# Fitting a helical minibinder to a PIN domain

How does a small protein hold on to a surface that mixes greasy side chains with acids and exposed backbone? Covering nonpolar atoms pays, but every polar group buried along with them gives up water and needs a new partner. That is the problem posed by this site on a PIN domain-containing protein from Sphingomonadaceae.

Target sequence: MKAVDTNILARFILADDEHQSAMASEILGAPVWVSLTVWLELGWVLSKRAALGRAMVADAIETLLQLGTIHTADRDGLSWAVTRYREGADWADMIHLVSARSVADGFVTFDRGIAIHAGQSPVPVETLI

Starting binder, 63 residues: SKDQLRKFVKGLKRMLAQAQREIREYRESGEKTEKSEAKYEQRLRDEKELIELIAELEEKAAQ

Folding the sequences together gives this model.
């Protein structure tokens, strides 16, 4: 099983280069591993660099998570993060909460927005005043 | 954008075609092993998932 970088996923989603998008489709047709850091970067690449709307970014990531060839840590946590993102949460913030679930019993922040947007977070969120 | 959804669907259709080729190759194969049967069963699930995902995204693109 091969790990893939963000650009394999981005070329597959954006299909902005016929040759590279076809190669990306072929790679993703076999088992691949996608790390949390790649998911984090992908959200930024799609929303900020490619300027895709929030609904489109969410649809793309959700669809990737349903593909049987894509292996990742904490698929349920990523699915939760997509749901929160659709509702207005910051993608990076939600990925930080997902990554903390396996190793921490709380997430500490100065940003009130994280707790507000997290809803039912995988780890308790403490907002410092 | 609807145009970006259609481009994304094109990539999924390539994956679907690949899964369908592997399904046909297994069915036409003279030698079947436990490993090749397990891969075949996975490709049947992949085909079903891809068909459903493509239909969902195409519906969104048409709206």
């Amino acid at each position: 099983m091969k790990a893939v970088d963000t650009n394999i996923l981005a070329r597959f989603i954006l299909a902005d280069d016929e040759h590279q998008s076809a190669m990306a489709s072929e790679i993703l047709g076999a088992p691949v591993w996608v790390s949390l850091t790649v998911w984090l970067e992908l959200g930024w690449v799609l929303s900020k660099r490619a300027a895709l709307g929030r609904a489109m970014v969410a649809d793309a990531i959700e669809t990737l998570l349903q593909l049987g060839t894509i292996h990742t840590a904490d698929r349920d946590g990523l699915s939760w993060a997509v749901t929160r993102y659709r509702e207005g949460a910051d993608w990076a913030d939600m990925i930080h909460l997902v990554s903390a679930r396996s190793v921490a019993d709380g997430f500490v922040t100065f940003d009130r927005g994280i707790a507000i947007h997290a809803g039912q977070s995988p780890v308790p969120v403490e907002t410092l005043i | 954008s609807k145009d970006q959804l259609r481009k994304f669907v094109k990539g999924l259709k390539r994956m679907l075609a690949q899964a369908q080729r592997e399904i046909r190759e297994y069915r036409e194969s003279g030698e079947k092993t436990e490993k090749s049967e397990a891969k075949y069963e996975q490709r049947l699930r992949d085909e079903k998932e891809l068909i459903e995902l493509i239909a969902e995204l195409e519906e969104k693109a048409a709206q």

The binder meets the target with two helices, and each mutant is made from, and compared with, the best design so far. All structures and binding outcomes here are predictions, with no measured affinities behind them.

## The middle of helix 1 and the facing side of helix 2

Q: Binder K7 grazes target L14 and A15, while binder G11 lies lightly against target F12 and S25. What does K7R+G11Y do?

A: It brings a large predicted loss, with no reliable bound pose. Tyrosine may be too bulky where glycine sat so near the target, but the two mutations cannot be judged separately.

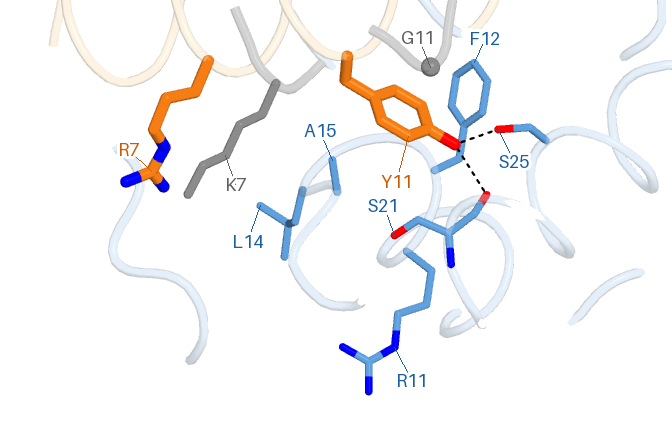
K7R+G11Y beside target F12, L14, A15 and S25, with old side chains in gray, new ones in orange and target residues in blue. These views use one predicted model apiece and draw its polar contacts as dashes; the text goes by what most predictions agree on, which may be fewer bonds.

Q: On helix 2, binder E49 skims target Q66, L67 and G68. What if E49Q removes its charge?

A: The result is a predicted gain, and E49Q is carried forward. Q49 only brushes target Q66, while binder K7 now rests on target A15. Contacts explain little here, though a neutral amide probably costs less than an acid beside these uncharged residues.

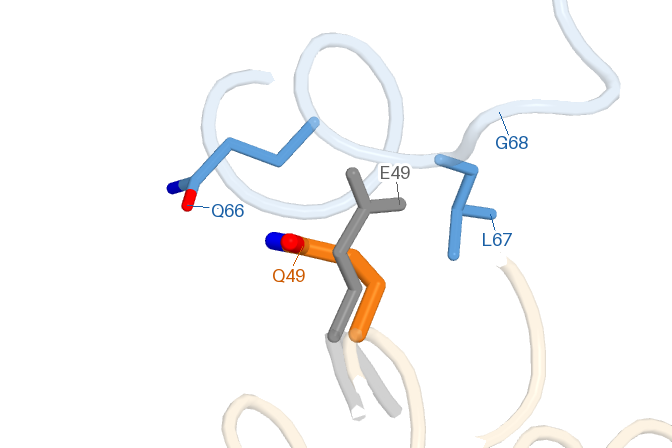
E49Q with target Q66, L67 and G68.

Q: Binder K7 now lies on target A15, and binder Q18 grazes target S25, E26 and G29. How does K7I+Q18N fare?

A: The predicted loss is large, and the binder finds no convincing placement. Both replacements shorten a side chain and suit a helix less well, which might matter, but such light contacts hardly explain the result.

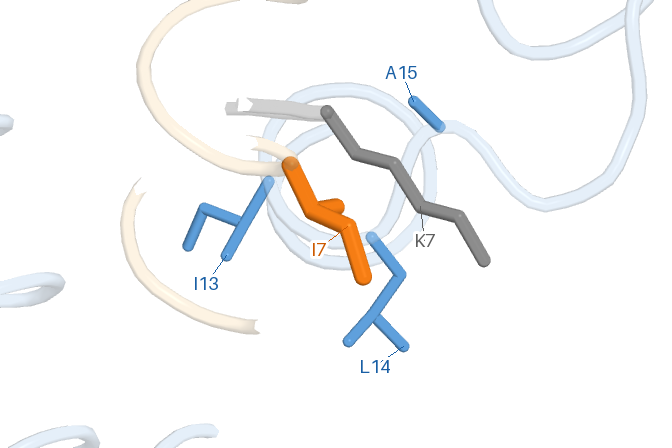
K7I with target I13, L14 and A15.

Q: Binder D3 has no lasting target contact, and binder D46 just reaches target G68 and T69. What comes of D3E+D46L?

A: A predicted gain follows, and both mutations stay. L46 settles against target G29 and T69, binder Q49 and L50 reach target L67, and binder M15 meets target G29. Some contacts go, including binder R43's hydrogen bond to the target G29 backbone. Since E3 still has no steady partner, replacing an interfacial acid with leucine is the likelier cause, though it is not tested alone.

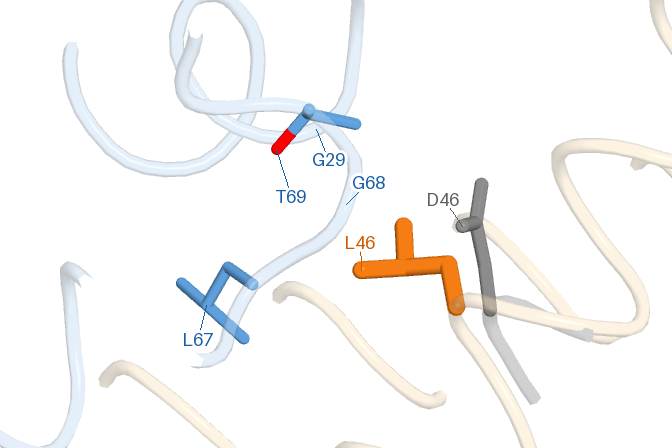
D46L with target G29, L67, G68 and T69.

## Along the binding face of helix 1

Q: Binder Q4 hydrogen-bonds to the backbone of target I13 and L14 and leans on target L14 and L52. Can isoleucine do the job in Q4I?

A: This mutant shows a predicted loss. I4 still touches target L52, but its side chain cannot form hydrogen bonds. Binder R43 regains its backbone bond while binder Q49 leaves target L67. The target backbone near position 4 probably needs a polar partner, despite its greasy surroundings.

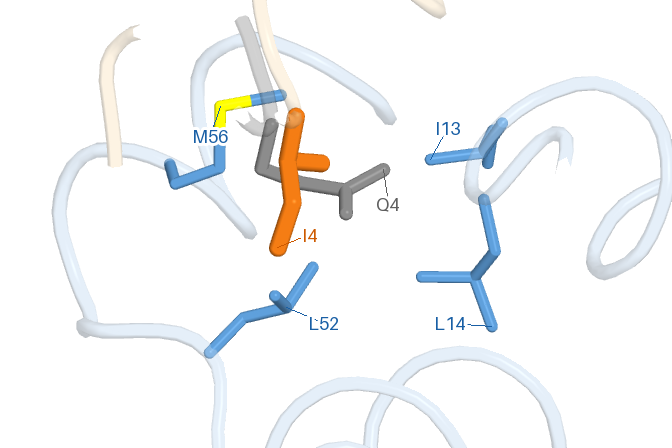
Q4I with target I13, L14, L52 and M56.

Q: Binder M15 nestles among target F12, L28, G29 and L67, and binder L46 covers target G29 and T69. What happens with M15Q+L46Y?

A: We get a large predicted loss and no trustworthy pose. An amide may be poorly suited to methionine's nonpolar pocket, and tyrosine may crowd the space that leucine fills. Either could be responsible.

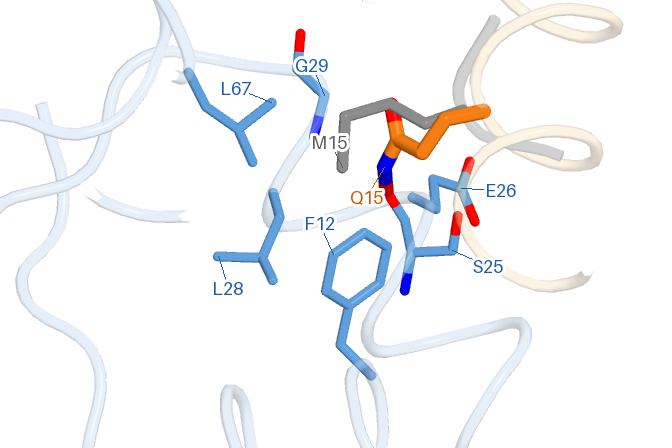
M15Q with target F12, L28, G29 and L67.

Q: Binder R14 forms a salt bridge with target E18 and lies across target A22 and S25. Is R14K an equivalent?

A: This single mutation causes a large predicted loss, leaving the pose uncertain. Lysine keeps the positive charge, so charge alone seems insufficient. Arginine's reach and flat guanidinium group probably let it pair with the acid while covering the neighboring surface.

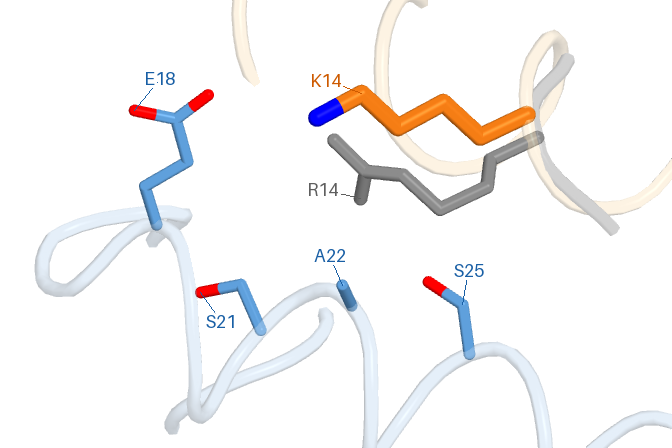
R14K with target E18, S21, A22 and S25.

Q: Binder F8 sits among target F12, I13, M56, A60 and T63, and binder R14 bridges to target E18. What about F8Q+R14S?

A: Predicted binding suffers a large loss, and no dependable complex emerges. Glutamine puts a polar group in a mostly nonpolar hollow, and serine lacks arginine's charge and length. Both plausibly contribute.

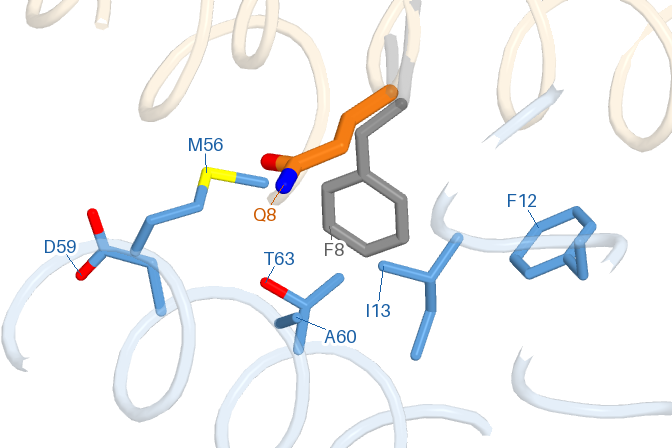
F8Q, laid onto the earlier design's pose, with target F12, I13, M56, A60 and T63.

## The charged rim and its neighbors

Q: Binder K10 also makes a salt bridge with target E18, and binder L50 rests on target L67. Where does K10M+L50P lead?

A: It leads to a large predicted loss. M10 merely grazes target A15, P50 has no stable contact, and binder R14 loses its salt bridge too. New contacts from binder Q42 and R43 to target P31 and G29 do not compensate. Proline may distort helix 2, so the lysine's removal need not be the cause.

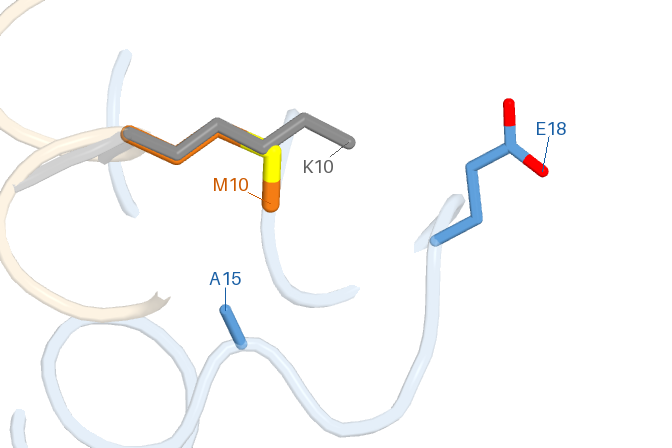
K10M with target A15 and E18.

Q: Take binder K10, paired with target E18, and binder G11, just touching target F12 and S25. What does K10N+G11E change?

A: Predicted binding is about level, and neither mutation is kept. N10 has no steady partner, while E11 lies against target F12 and A15. Binder M15 trades target L67 for S25. The lysine's salt bridge appears dispensable here, although the new packing could mask a cost. Position 11 evidently has room for more than glycine.

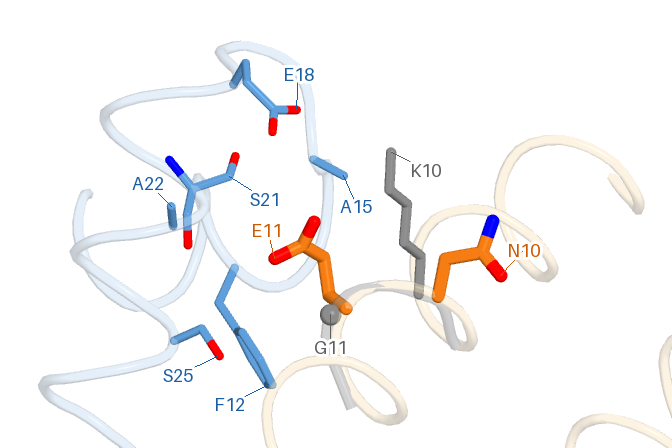
K10N+G11E with target F12, A15, E18 and S25.

## The binding face of helix 2

Q: Binder Q49 touches target L67 and hydrogen-bonds to the target G68 backbone. Binder K60 pairs with target D59, near the like charge of target R86. What follows from Q49R+K60Y?

A: The mutant takes a large predicted loss and binds in a different modelled pose. R49 now contacts target A15 and hydrogen-bonds to target S25 and the F12 backbone, while Y60 has no lasting contact. Losing the salt bridge, or adding bulk and charge at 49, may unseat the original arrangement.

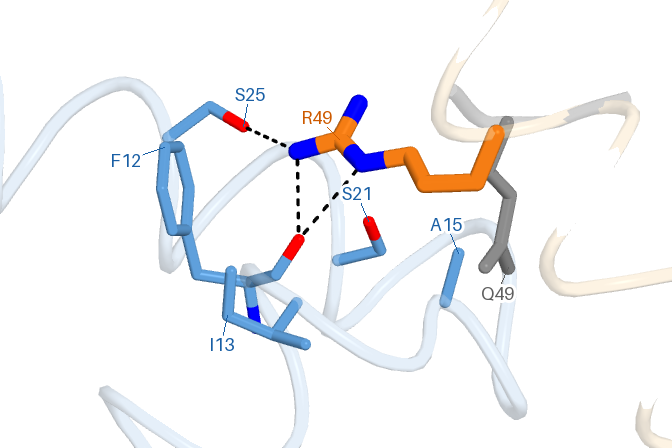
Q49R, with the old binder laid onto the new pose, beside target F12, A15 and S25.

Q: Binder E37 makes no regular target contact, whereas binder L53 presses on target T63, Q66 and L67. How does E37R+L53A turn out?

A: It gives a predicted gain, and both mutations are carried forward. A53 only skims target T63 and Q66, and R37 has no steady contact. Binder L46 now reaches target L67 and binder R43 recovers its bond to the target G29 backbone, though binder E56 comes near the like charge of target E62. Alanine may let helix 2 seat better, but an indirect effect of R37 remains possible.

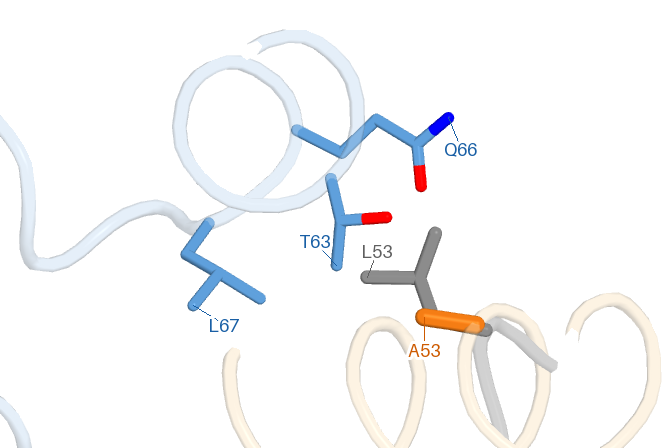
L53A with target T63, Q66 and L67.

## The nonpolar center and the acidic edge

Q: Binder F8 fills the hollow around target F12, I13 and M56, and binder L46 spans target G29, L67 and T69. What is the effect of F8Q+L46Y?

A: The outcome is a large predicted loss, without a credible pose. Each mutation has already appeared in a mutant that fared similarly. That fits a preference for phenylalanine at 8 and leucine at 46, but isolates neither.

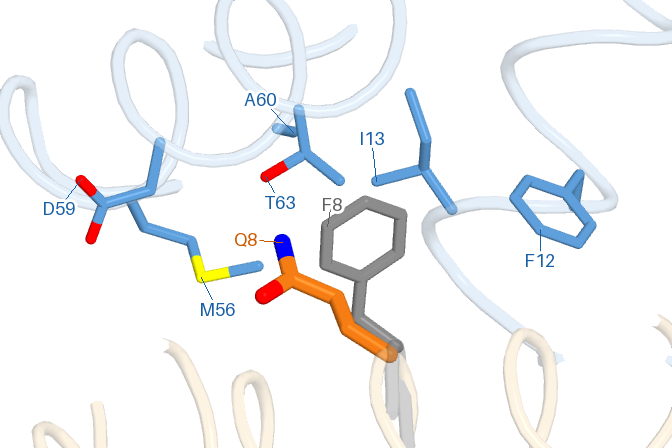
F8Q, placed on the earlier design's pose, with target F12, I13, M56, A60 and T63.

Q: Binder E56 sits close to another acid, target E62. What does reversing the charge with E56K do?

A: There is no clear predicted change, so E56 remains. K56 brushes target Q66 and forms no salt bridge with target E62. Water may screen the two acids well enough that there is little repulsion to relieve.

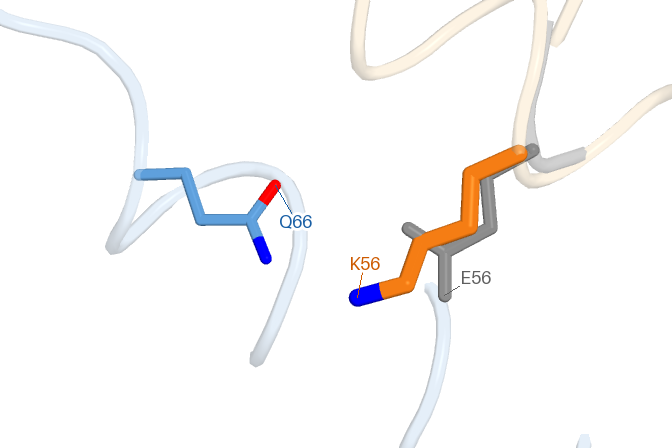
E56K with target Q66.

Q: Binder F8 occupies its hollow by target F12, M56 and A60, and binder L57 leans on target D59. What do we expect of F8Y+L57A?

A: Here the predicted loss is large, and the binder's position becomes unreliable. Tyrosine keeps the ring but may bury a hydroxyl without a partner. Alanine removes the leucine's packing, so the blame could be shared.

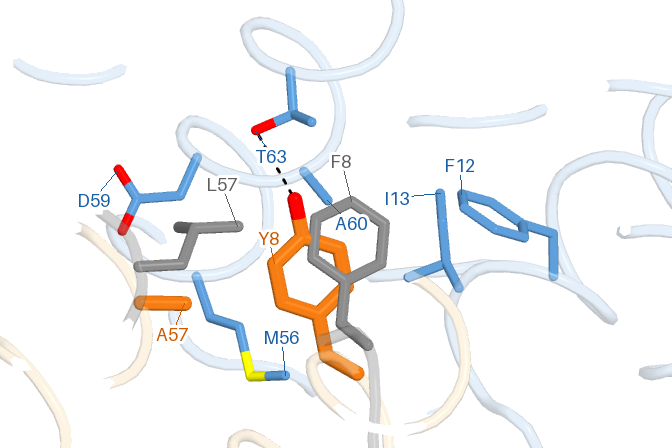
F8Y+L57A with target F12, I13, M56, D59, A60 and T63.

Q: Binder G11 lightly meets target F12 and S25, while binder R14 engages target E18, A22 and S25. How does G11V+R14I compare?

A: It comes out as a large predicted loss. V11 packs against target F12 and binder E56 gains a hydrogen bond to target Q66, but I14 only grazes target S25 and the salt bridge is gone. Given the result of R14K alone, losing arginine is the likelier cause.

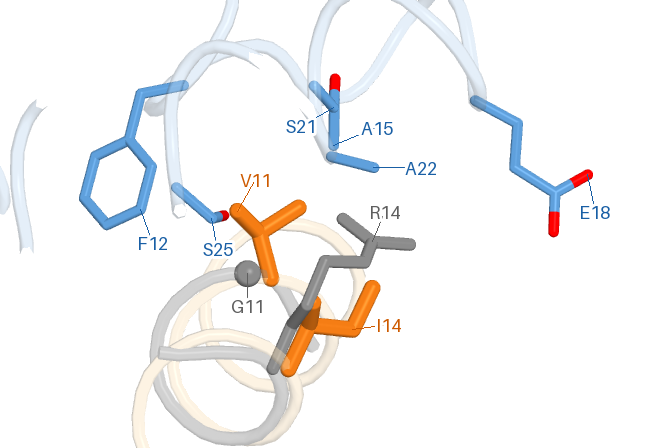
G11V+R14I with target F12, E18, A22 and S25.

Q: Binder K35 has no consistent target contact, and binder E56 still lies near target E62. What does K35A+E56I yield?

A: Predicted binding is essentially unchanged, and the mutations are not retained. Neither new residue holds a target contact. Together with E56K, this suggests that charge at position 56 matters little.

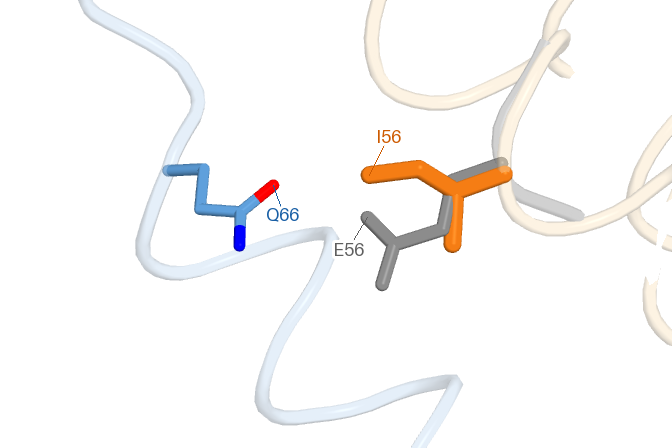
E56I with target Q66.

## The whole interface

The best design overall carries D3E+E37R+D46L+E49Q+L53A. It shows a large predicted gain over the start, and its interface is modelled with confidence.

Final sequence: SKEQLRKFVKGLKRMLAQAQREIREYRESGEKTEKSRAKYEQRLRLEKQLIEAIAELEEKAAQ

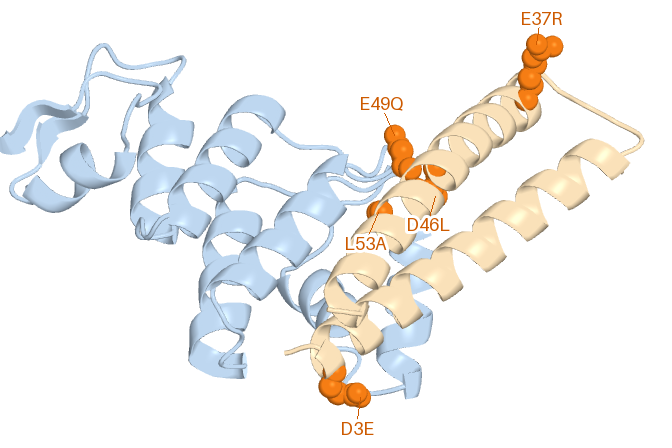
The final complex, with the target pale blue, the binder pale orange and side chains that differ from the start as orange spheres.

On helix 1, the predictions favor an amide at binder position 4 for the backbone of target I13 and L14, and arginine at 14 for target E18. Single mutations support both. They also favor nonpolar F8 and M15 on the patch around target F12, although that evidence comes from paired mutations.

On helix 2, they favor neutral glutamine at 49 and, less certainly, leucine at 46 and small alanine at 53, around target T63, L67 and T69. Binder R43 bonds to the target G29 backbone, L50 covers target L67, and L57 and K60 meet target D59. Position 56 tolerates varied chemistry.

The predictions argue against replacing Q4 or R14, even when the charge is preserved, and against an acid at 49. They also suggest avoiding an acid or a bulky ring at 46, polar groups at 8 or 15, and proline within helix 2.